Interviewer: The target is an AlpA family phage regulatory protein from Lactiplantibacillus.

Target sequence: MQVVSIKKNPKYQAGGQPKKWLKGVELAAEWNVSPSTISNLARREDFPLPSDVALGARQYNWAEVSRWRAEENKRKQDRRK

Starting nanobody: QWQLVESGGGLVQAGGSLRLSCTASGFTREILIMGWYRQTAGNEREWVAFIYSNGITDYADSVKGRFTISRDNAKNTVYLQMNSLKPEDTAVYYCATRVAISGGNNRYWGQGTPVTVSS

This is the structural model for those sequences.
Amino acid sequence: MQVVSIKKNPKYQAGGQPKKWLKGVELAAEWNVSPSTISNLARREDFPLPSDVALGARQYNWAEVSRWRAEENKRKQDRRK
Amino acid sequence: QWQLVESGGGLVQAGGSLRLSCTASGFTREILIMGWYRQTAGNEREWVAFIYSNGITDYADSVKGRFTISRDNAKNTVYLQMNSLKPEDTAVYYCATRVAISGGNNRYWGQGTPVTVSS
Repeated sequence: MQVVSIKKNPKYQAGGQPKKWLKGVELAAEWNVSPSTISNLARREDFPLPSDVALGARQYNWAEVSRWRAEENKRKQDRRK
Repeated sequence: QWQLVESGGGLVQAGGSLRLSCTASGFTREILIMGWYRQTAGNEREWVAFIYSNGITDYADSVKGRFTISRDNAKNTVYLQMNSLKPEDTAVYYCATRVAISGGNNRYWGQGTPVTVSS
């Protein structure tokens, strides 16, 4: 019974992969930030975090937000210089 | 009522060029991003390029150096100049906008314009 590895990361789904579409709270958990951080990034005018709303539910495409995060990190690194 | 009107698709030989256009109208909130996706039969839509209202651009790796996105903010029109076309670029190309909404942004789709690149 492998209790330690599974219980230490309750955010994992069966199979250990993020879903293709995440709710804001799920994305916040993946990135270890608050849900309000996710919504603030989606609302900002400069380089907003991509979001999608269907039937009143806001969701985030994992591939798109991962690509966005990689570009955002490069932008932040460049501004430090 | 909003509209996205695409044009410029067609048949072209490999190595050739096409310019796609898309005009947005009827949106009551700021259009934050305009861009293009493409789709082949049996597959999900693939991101190609986007441009922000301030002119910042980003491209999928498969099209960097061959495609150029540009935007005319006064006309709410986005263009995709596609050069050095390959048969792999054959797809239906969809204009998309991301528009501000409460709590974030949302993506709106055009009807698509077919592009065929023959060898």

Designer: Every structure and outcome here is a computed prediction, not a measurement.

Interviewer: The first trial is p.Gly104Ile, numbering each chain sequentially. This CDR3 glycine grazes target Ala42, Arg43, Ser51 and Arg58. What is the expected affinity change?

Designer: A decrease. No reliable pose emerges, so the cause is uncertain, but there may be little room for a side chain.

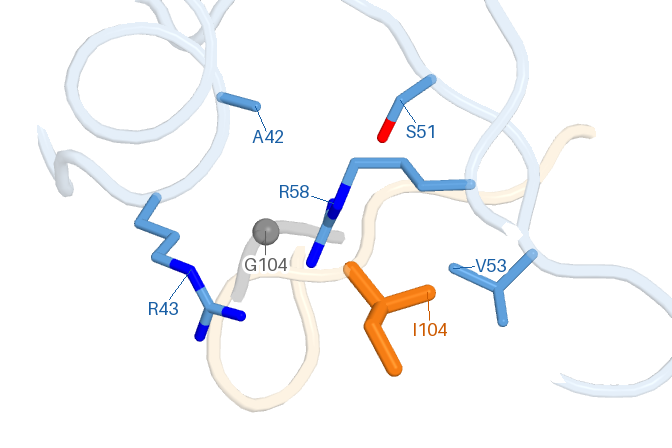
Binder p.Gly104Ile (old residue gray, new orange) with target Ala42, Arg43, Ser51 and Arg58 in blue. Only one of the repeated predictions is pictured each time, with dashes for its possible hydrogen bonds; a bond that most other predictions lack is treated as absent in the text.

Interviewer: In CDR3, Asn106 rests against target Asp52 and Val53 and hydrogen-bonds to the latter's backbone. Is p.Asn106Ser a gain or a loss for binding, in your view?

Designer: A predicted loss. Without a dependable pose, the contacts cannot explain it.

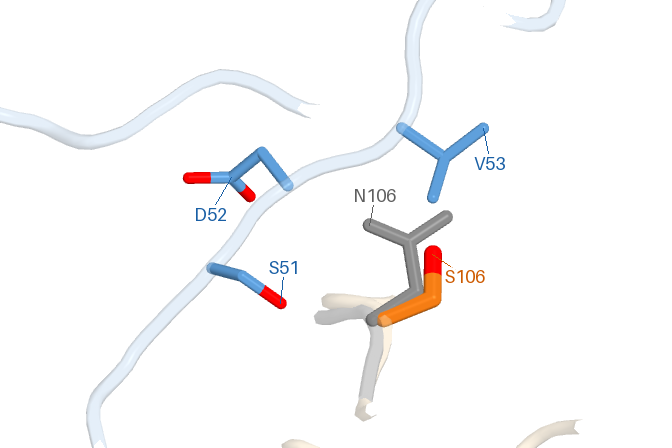
Binder p.Asn106Ser with target Ser51, Asp52 and Val53.

Interviewer: Back to the binder's Gly104, beside target Arg43 and Arg58. Is binding better after p.Gly104Glu, or not?

Designer: It's predicted to be worse, with no trustworthy pose. Glutamate fails despite the nearby positive charges, as does isoleucine, so the loop probably needs glycine's small size or flexibility.

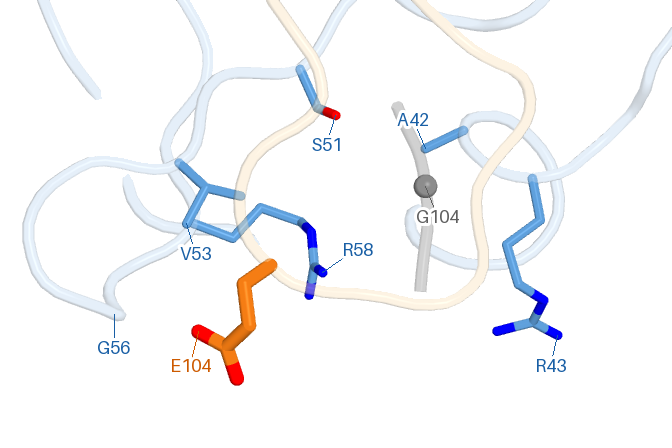
Binder p.Gly104Glu laid onto the earlier pose, with target Arg43, Ser51 and Arg58.

Interviewer: Consider p.Ile101Ser, where CDR3's isoleucine leans on target Val53. Does it raise, lower or preserve binding?

Designer: It roughly preserves predicted binding, and the starting sequence remains the working design. Serine only brushes target Arg58, and binder Tyr52 and Asn106 lose some contacts. The isoleucine's packing seems dispensable.

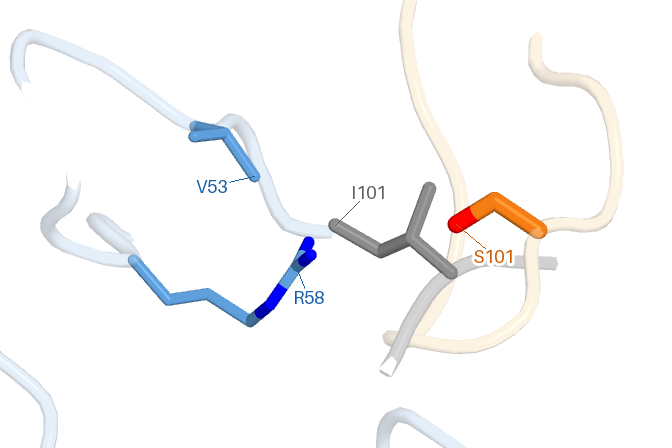
Binder p.Ile101Ser with target Val53 and Arg58.

Interviewer: In CDR2, Asp58 sits near target Glu71, another negative charge. What affinity change is expected for p.Asp58Leu?

Designer: A large predicted increase, and this becomes the working design. Leucine nestles against target Phe47, Arg67, Trp68 and Glu71. Binder Ile33, Tyr37 and Trp47 also gain packing against target Pro50, Glu64 and Ala63, respectively. The mutation probably both relieves charge repulsion and covers a patch of aromatic rings and side-chain carbons.

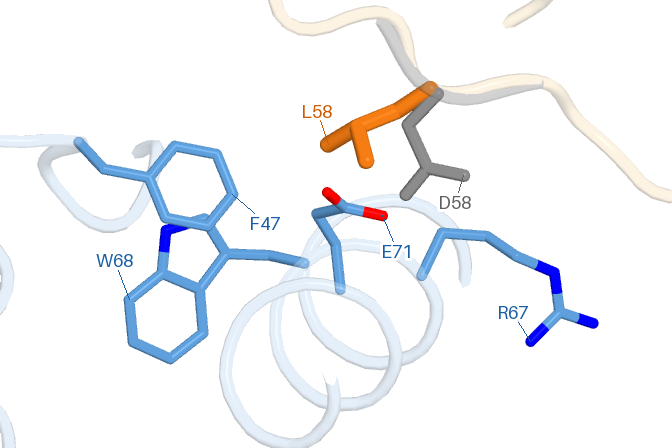
Binder p.Asp58Leu, the old binder laid onto the new pose, with target Phe47, Arg67, Trp68 and Glu71.

Interviewer: CDR2's Tyr52 lies against target Phe47 and Pro48, hydrogen-bonding to the proline's backbone. Would you call p.Tyr52Met a gain or a loss?

Designer: A loss, as modelled. Methionine keeps only target Phe47, and some packing elsewhere goes, though binder Asn54 gains a hydrogen bond to target Asp46. Tyrosine's ring and hydrogen bonding likely suit this target loop better than a flexible chain.

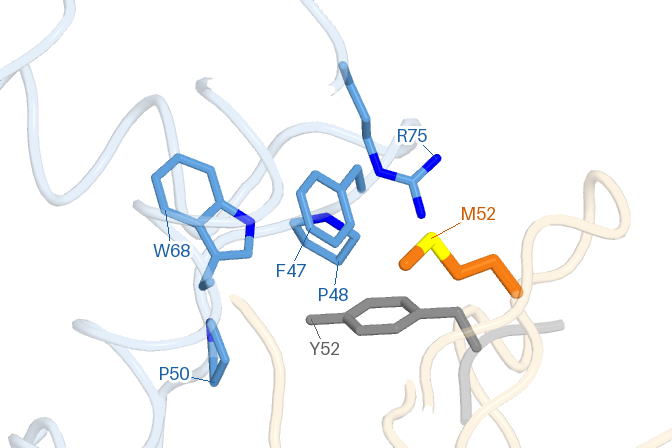
Binder p.Tyr52Met with target Phe47, Pro48 and Pro50.

Interviewer: The binder's Leu58 touches target Phe47, Arg67, Trp68 and Glu71. Is binding better after p.Leu58Phe?

Designer: No, it's predicted to be worse. Phenylalanine misses target Trp68, and binder Tyr37 loses its hold on target Glu64. A flat ring may fit this patch less closely than leucine's branched tip.

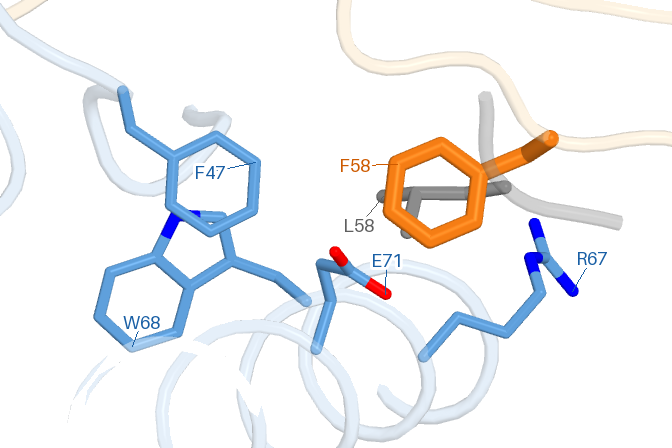
Binder p.Leu58Phe with target Phe47, Arg67, Trp68 and Glu71.

Interviewer: Take p.Leu58His, replacing the same leucine on that patch. Does it raise, lower or preserve binding?

Designer: It lowers predicted binding sharply. Histidine retains target Arg67 and Glu71 but neither aromatic partner. Its polar ring is presumably a poor cover for them.

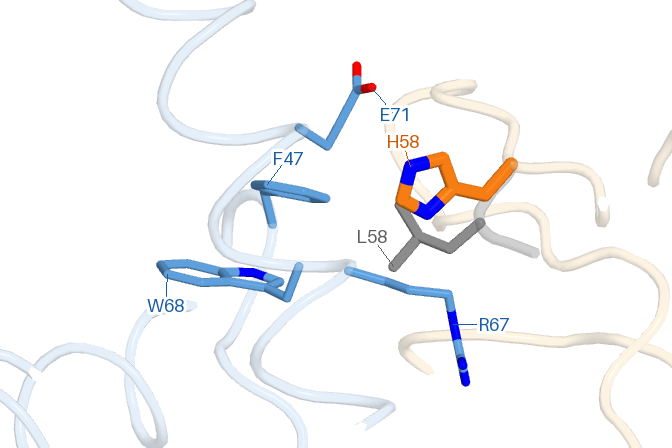
Binder p.Leu58His with target Phe47, Arg67, Trp68 and Glu71.

Interviewer: And the expected change for p.Leu58Ile, which offers those four target residues leucine's isomer?

Designer: A decrease in computed affinity. Contact with target Trp68 goes again, although the backbone of binder Tyr59 gains a hydrogen bond to target Arg67. Isoleucine branches closer to the backbone, so shape appears to matter alongside hydrophobicity.

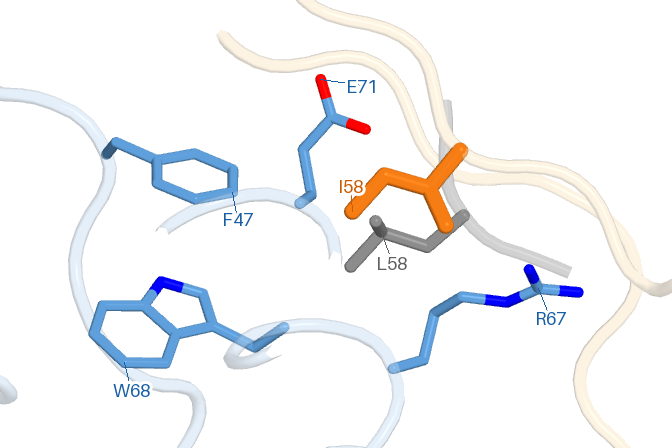
Binder p.Leu58Ile with target Phe47, Arg67, Trp68 and Glu71.

Interviewer: Nearby in CDR2, Ile56 presses against target Phe47, Glu71 and Arg75. Is p.Ile56Ser a gain or a loss?

Designer: A predicted loss. Serine merely skims target Phe47 and Arg75, and is probably too short and polar to cover them.

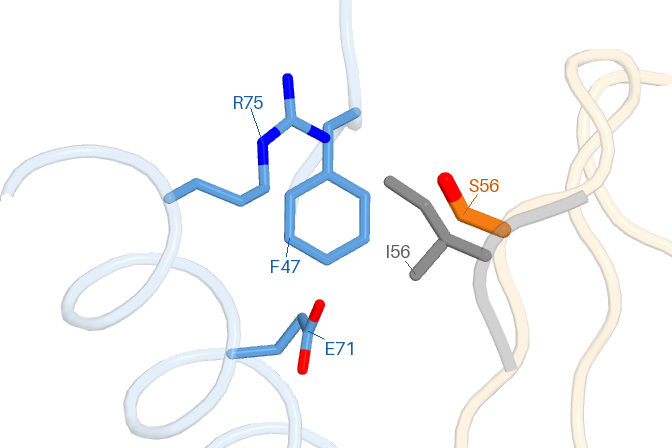
Binder p.Ile56Ser with target Phe47, Glu71 and Arg75.

Interviewer: In the working design, Asn106 touches target Val53 and hydrogen-bonds to its backbone. Is binding better after p.Asn106Ile, or not?

Designer: Better, the prediction says, and the mutation joins the working design. Yet isoleucine makes no steady target contact, and binder Ile33, Arg98 and Asn105 each lose an interaction. The contacts don't explain why it helps where serine hurts.

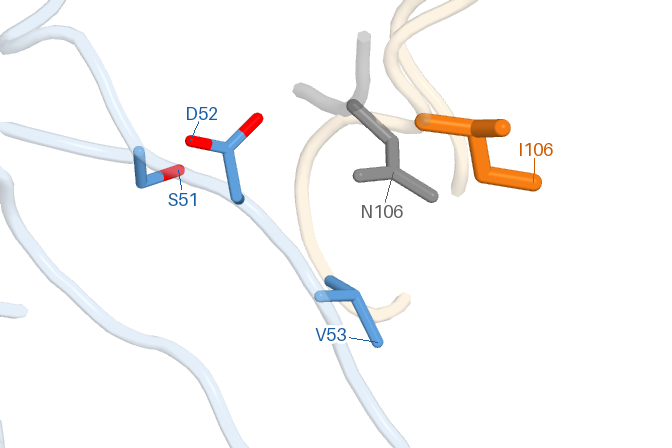
Binder p.Asn106Ile with target Ser51, Asp52 and Val53.

Interviewer: Consider p.Arg107Leu. This CDR3 arginine lies against target Trp21 and Asp52 and forms salt bridges with Asp52 and Glu64. Does binding rise, fall or hold?

Designer: It's predicted to fall. The pose shifts, and leucine contacts only target Asp52, through packing and a backbone hydrogen bond. Binder Glu44 and Arg98 each lose a salt bridge too. The target's acidic pair likely favors a positive charge here.

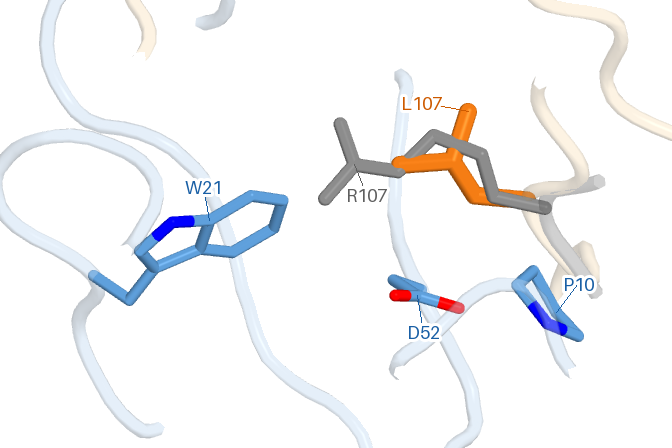
Binder p.Arg107Leu, the old binder laid onto the new pose, with target Pro10, Trp21 and Asp52.

Interviewer: What affinity change is expected when p.Arg107Tyr replaces that same salt-bridging arginine?

Designer: A predicted decrease. Tyrosine meets target Ser51 and Asp52 and hydrogen-bonds to Glu64, while binder Glu44 and Arg98 lose the same salt bridges. A neutral hydrogen-bond donor apparently cannot stand in for arginine.

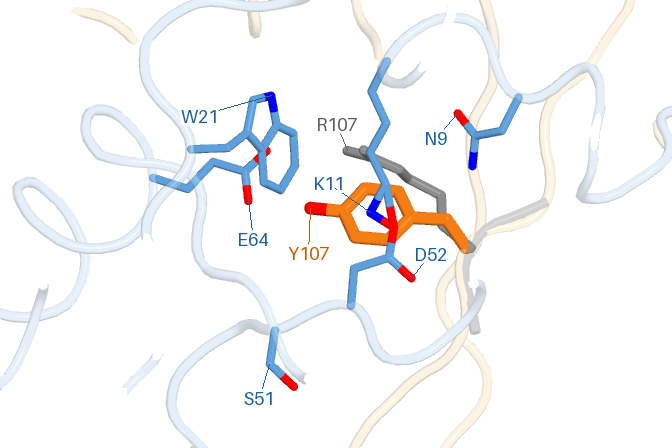
Binder p.Arg107Tyr, the old binder laid onto the new pose, with target Trp21, Ser51, Asp52 and Glu64.

Interviewer: CDR2's Phe50 sits on target Pro50 and Glu64. Do you see p.Phe50Asp as a gain or a loss?

Designer: A large predicted loss. Aspartate forms a salt bridge with target Arg67 but sits near negatively charged Glu64, which loses its hydrogen bond to binder Tyr37. Repulsion and lost packing probably outweigh the new bridge.

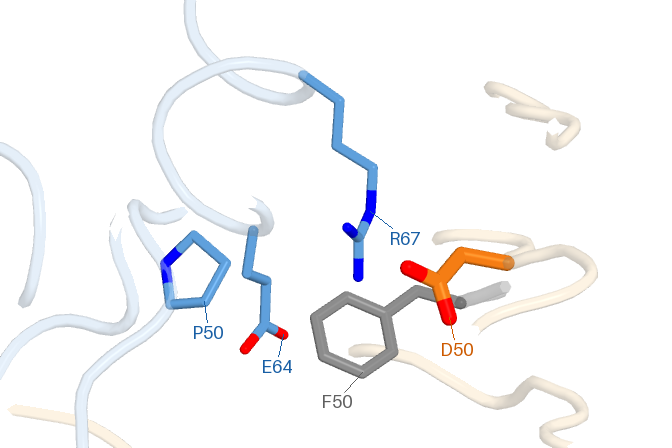
Binder p.Phe50Asp with target Pro50, Glu64 and Arg67.

Interviewer: The binder's Leu58 now rests on target Arg67, Trp68 and Glu71. Is binding better after p.Leu58Lys?

Designer: No, it's predicted to be far worse, with no reliable pose. Both lysine and aspartate trail leucine badly, suggesting that this patch prefers a nonpolar partner to either charge.

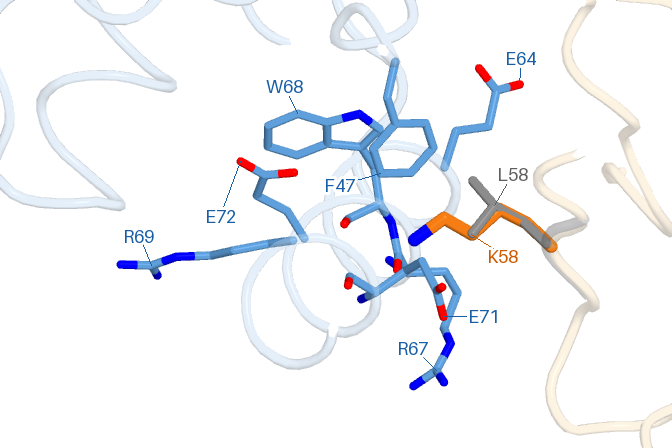
Binder p.Leu58Lys laid onto the earlier pose, with target Phe47, Arg67, Trp68 and Glu71.

Interviewer: Consider p.Phe50Arg, replacing the ring that covers target Pro50 and Glu64. Does it raise, lower or preserve binding?

Designer: It greatly lowers modelled binding, and no convincing pose emerges. With both charges faring poorly, phenylalanine's nonpolar packing is probably what counts.

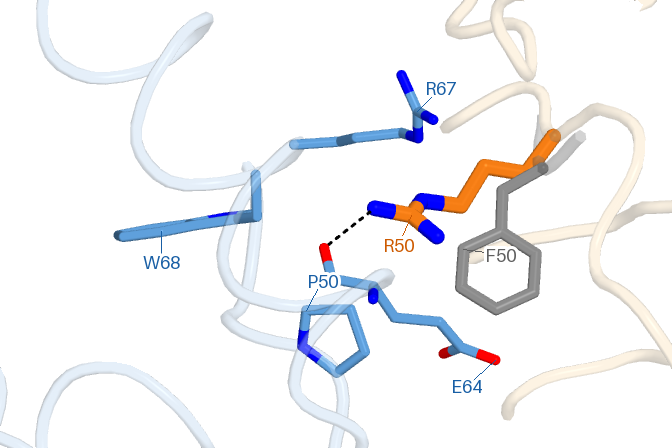
Binder p.Phe50Arg with target Pro50, Glu64, Arg67 and Trp68.

Interviewer: CDR3's Arg98 forms salt bridges with target Asp52 and Glu64 and hydrogen-bonds to the backbone of target Ser51. What is the expected affinity change for p.Arg98Val?

Designer: A predicted increase, so it enters the working design. Valine hardly reaches target Ser51, but binder Arg107 takes over the hydrogen bond. Perhaps the two arginines crowd the same acidic pair, and one serves better alone.

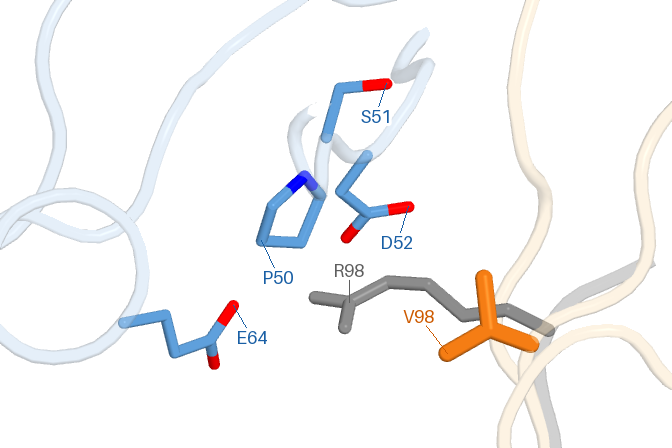
Binder p.Arg98Val with target Pro50, Ser51, Asp52 and Glu64.

Interviewer: Which design ranks highest overall?

Designer: The one carrying p.Asp58Leu+p.Arg98Val+p.Asn106Ile. It is predicted to bind far better than the start, with moderate confidence in its interface.

Final sequence: QWQLVESGGGLVQAGGSLRLSCTASGFTREILIMGWYRQTAGNEREWVAFIYSNGITLYADSVKGRFTISRDNAKNTVYLQMNSLKPEDTAVYYCATVVAISGGNIRYWGQGTPVTVSS

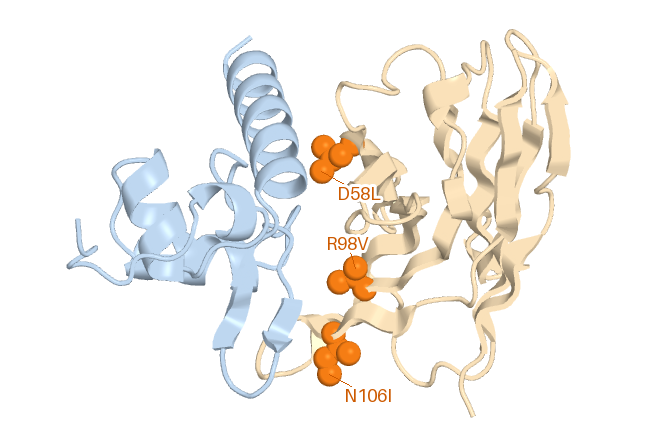
The final complex, target pale blue and binder pale orange, with side chains that differ from the start as orange spheres.

Interviewer: What does this target want from a binder?

Designer: The predictions favor a well-fitted, largely nonpolar CDR2 face. That means leucine at 58 against the target helix bearing Arg67, Trp68 and Glu71, phenylalanine at 50 over target Pro50, and Tyr52 and Ile56 around target Phe47. The binder's framework adds Tyr37, Trp47 and Asp61 along that helix, though no trial tests them.

In CDR3, they favor glycine at 104, arginine at 107 facing target Asp52 and Glu64, and valine at 98 and isoleucine at 106, although those two make little or no contact. They disfavor charge at binder positions 50 and 58, rings or isoleucine at 58, methionine at 52, serine at 56 or 106, bulk at 104, and removing the positive charge at 107.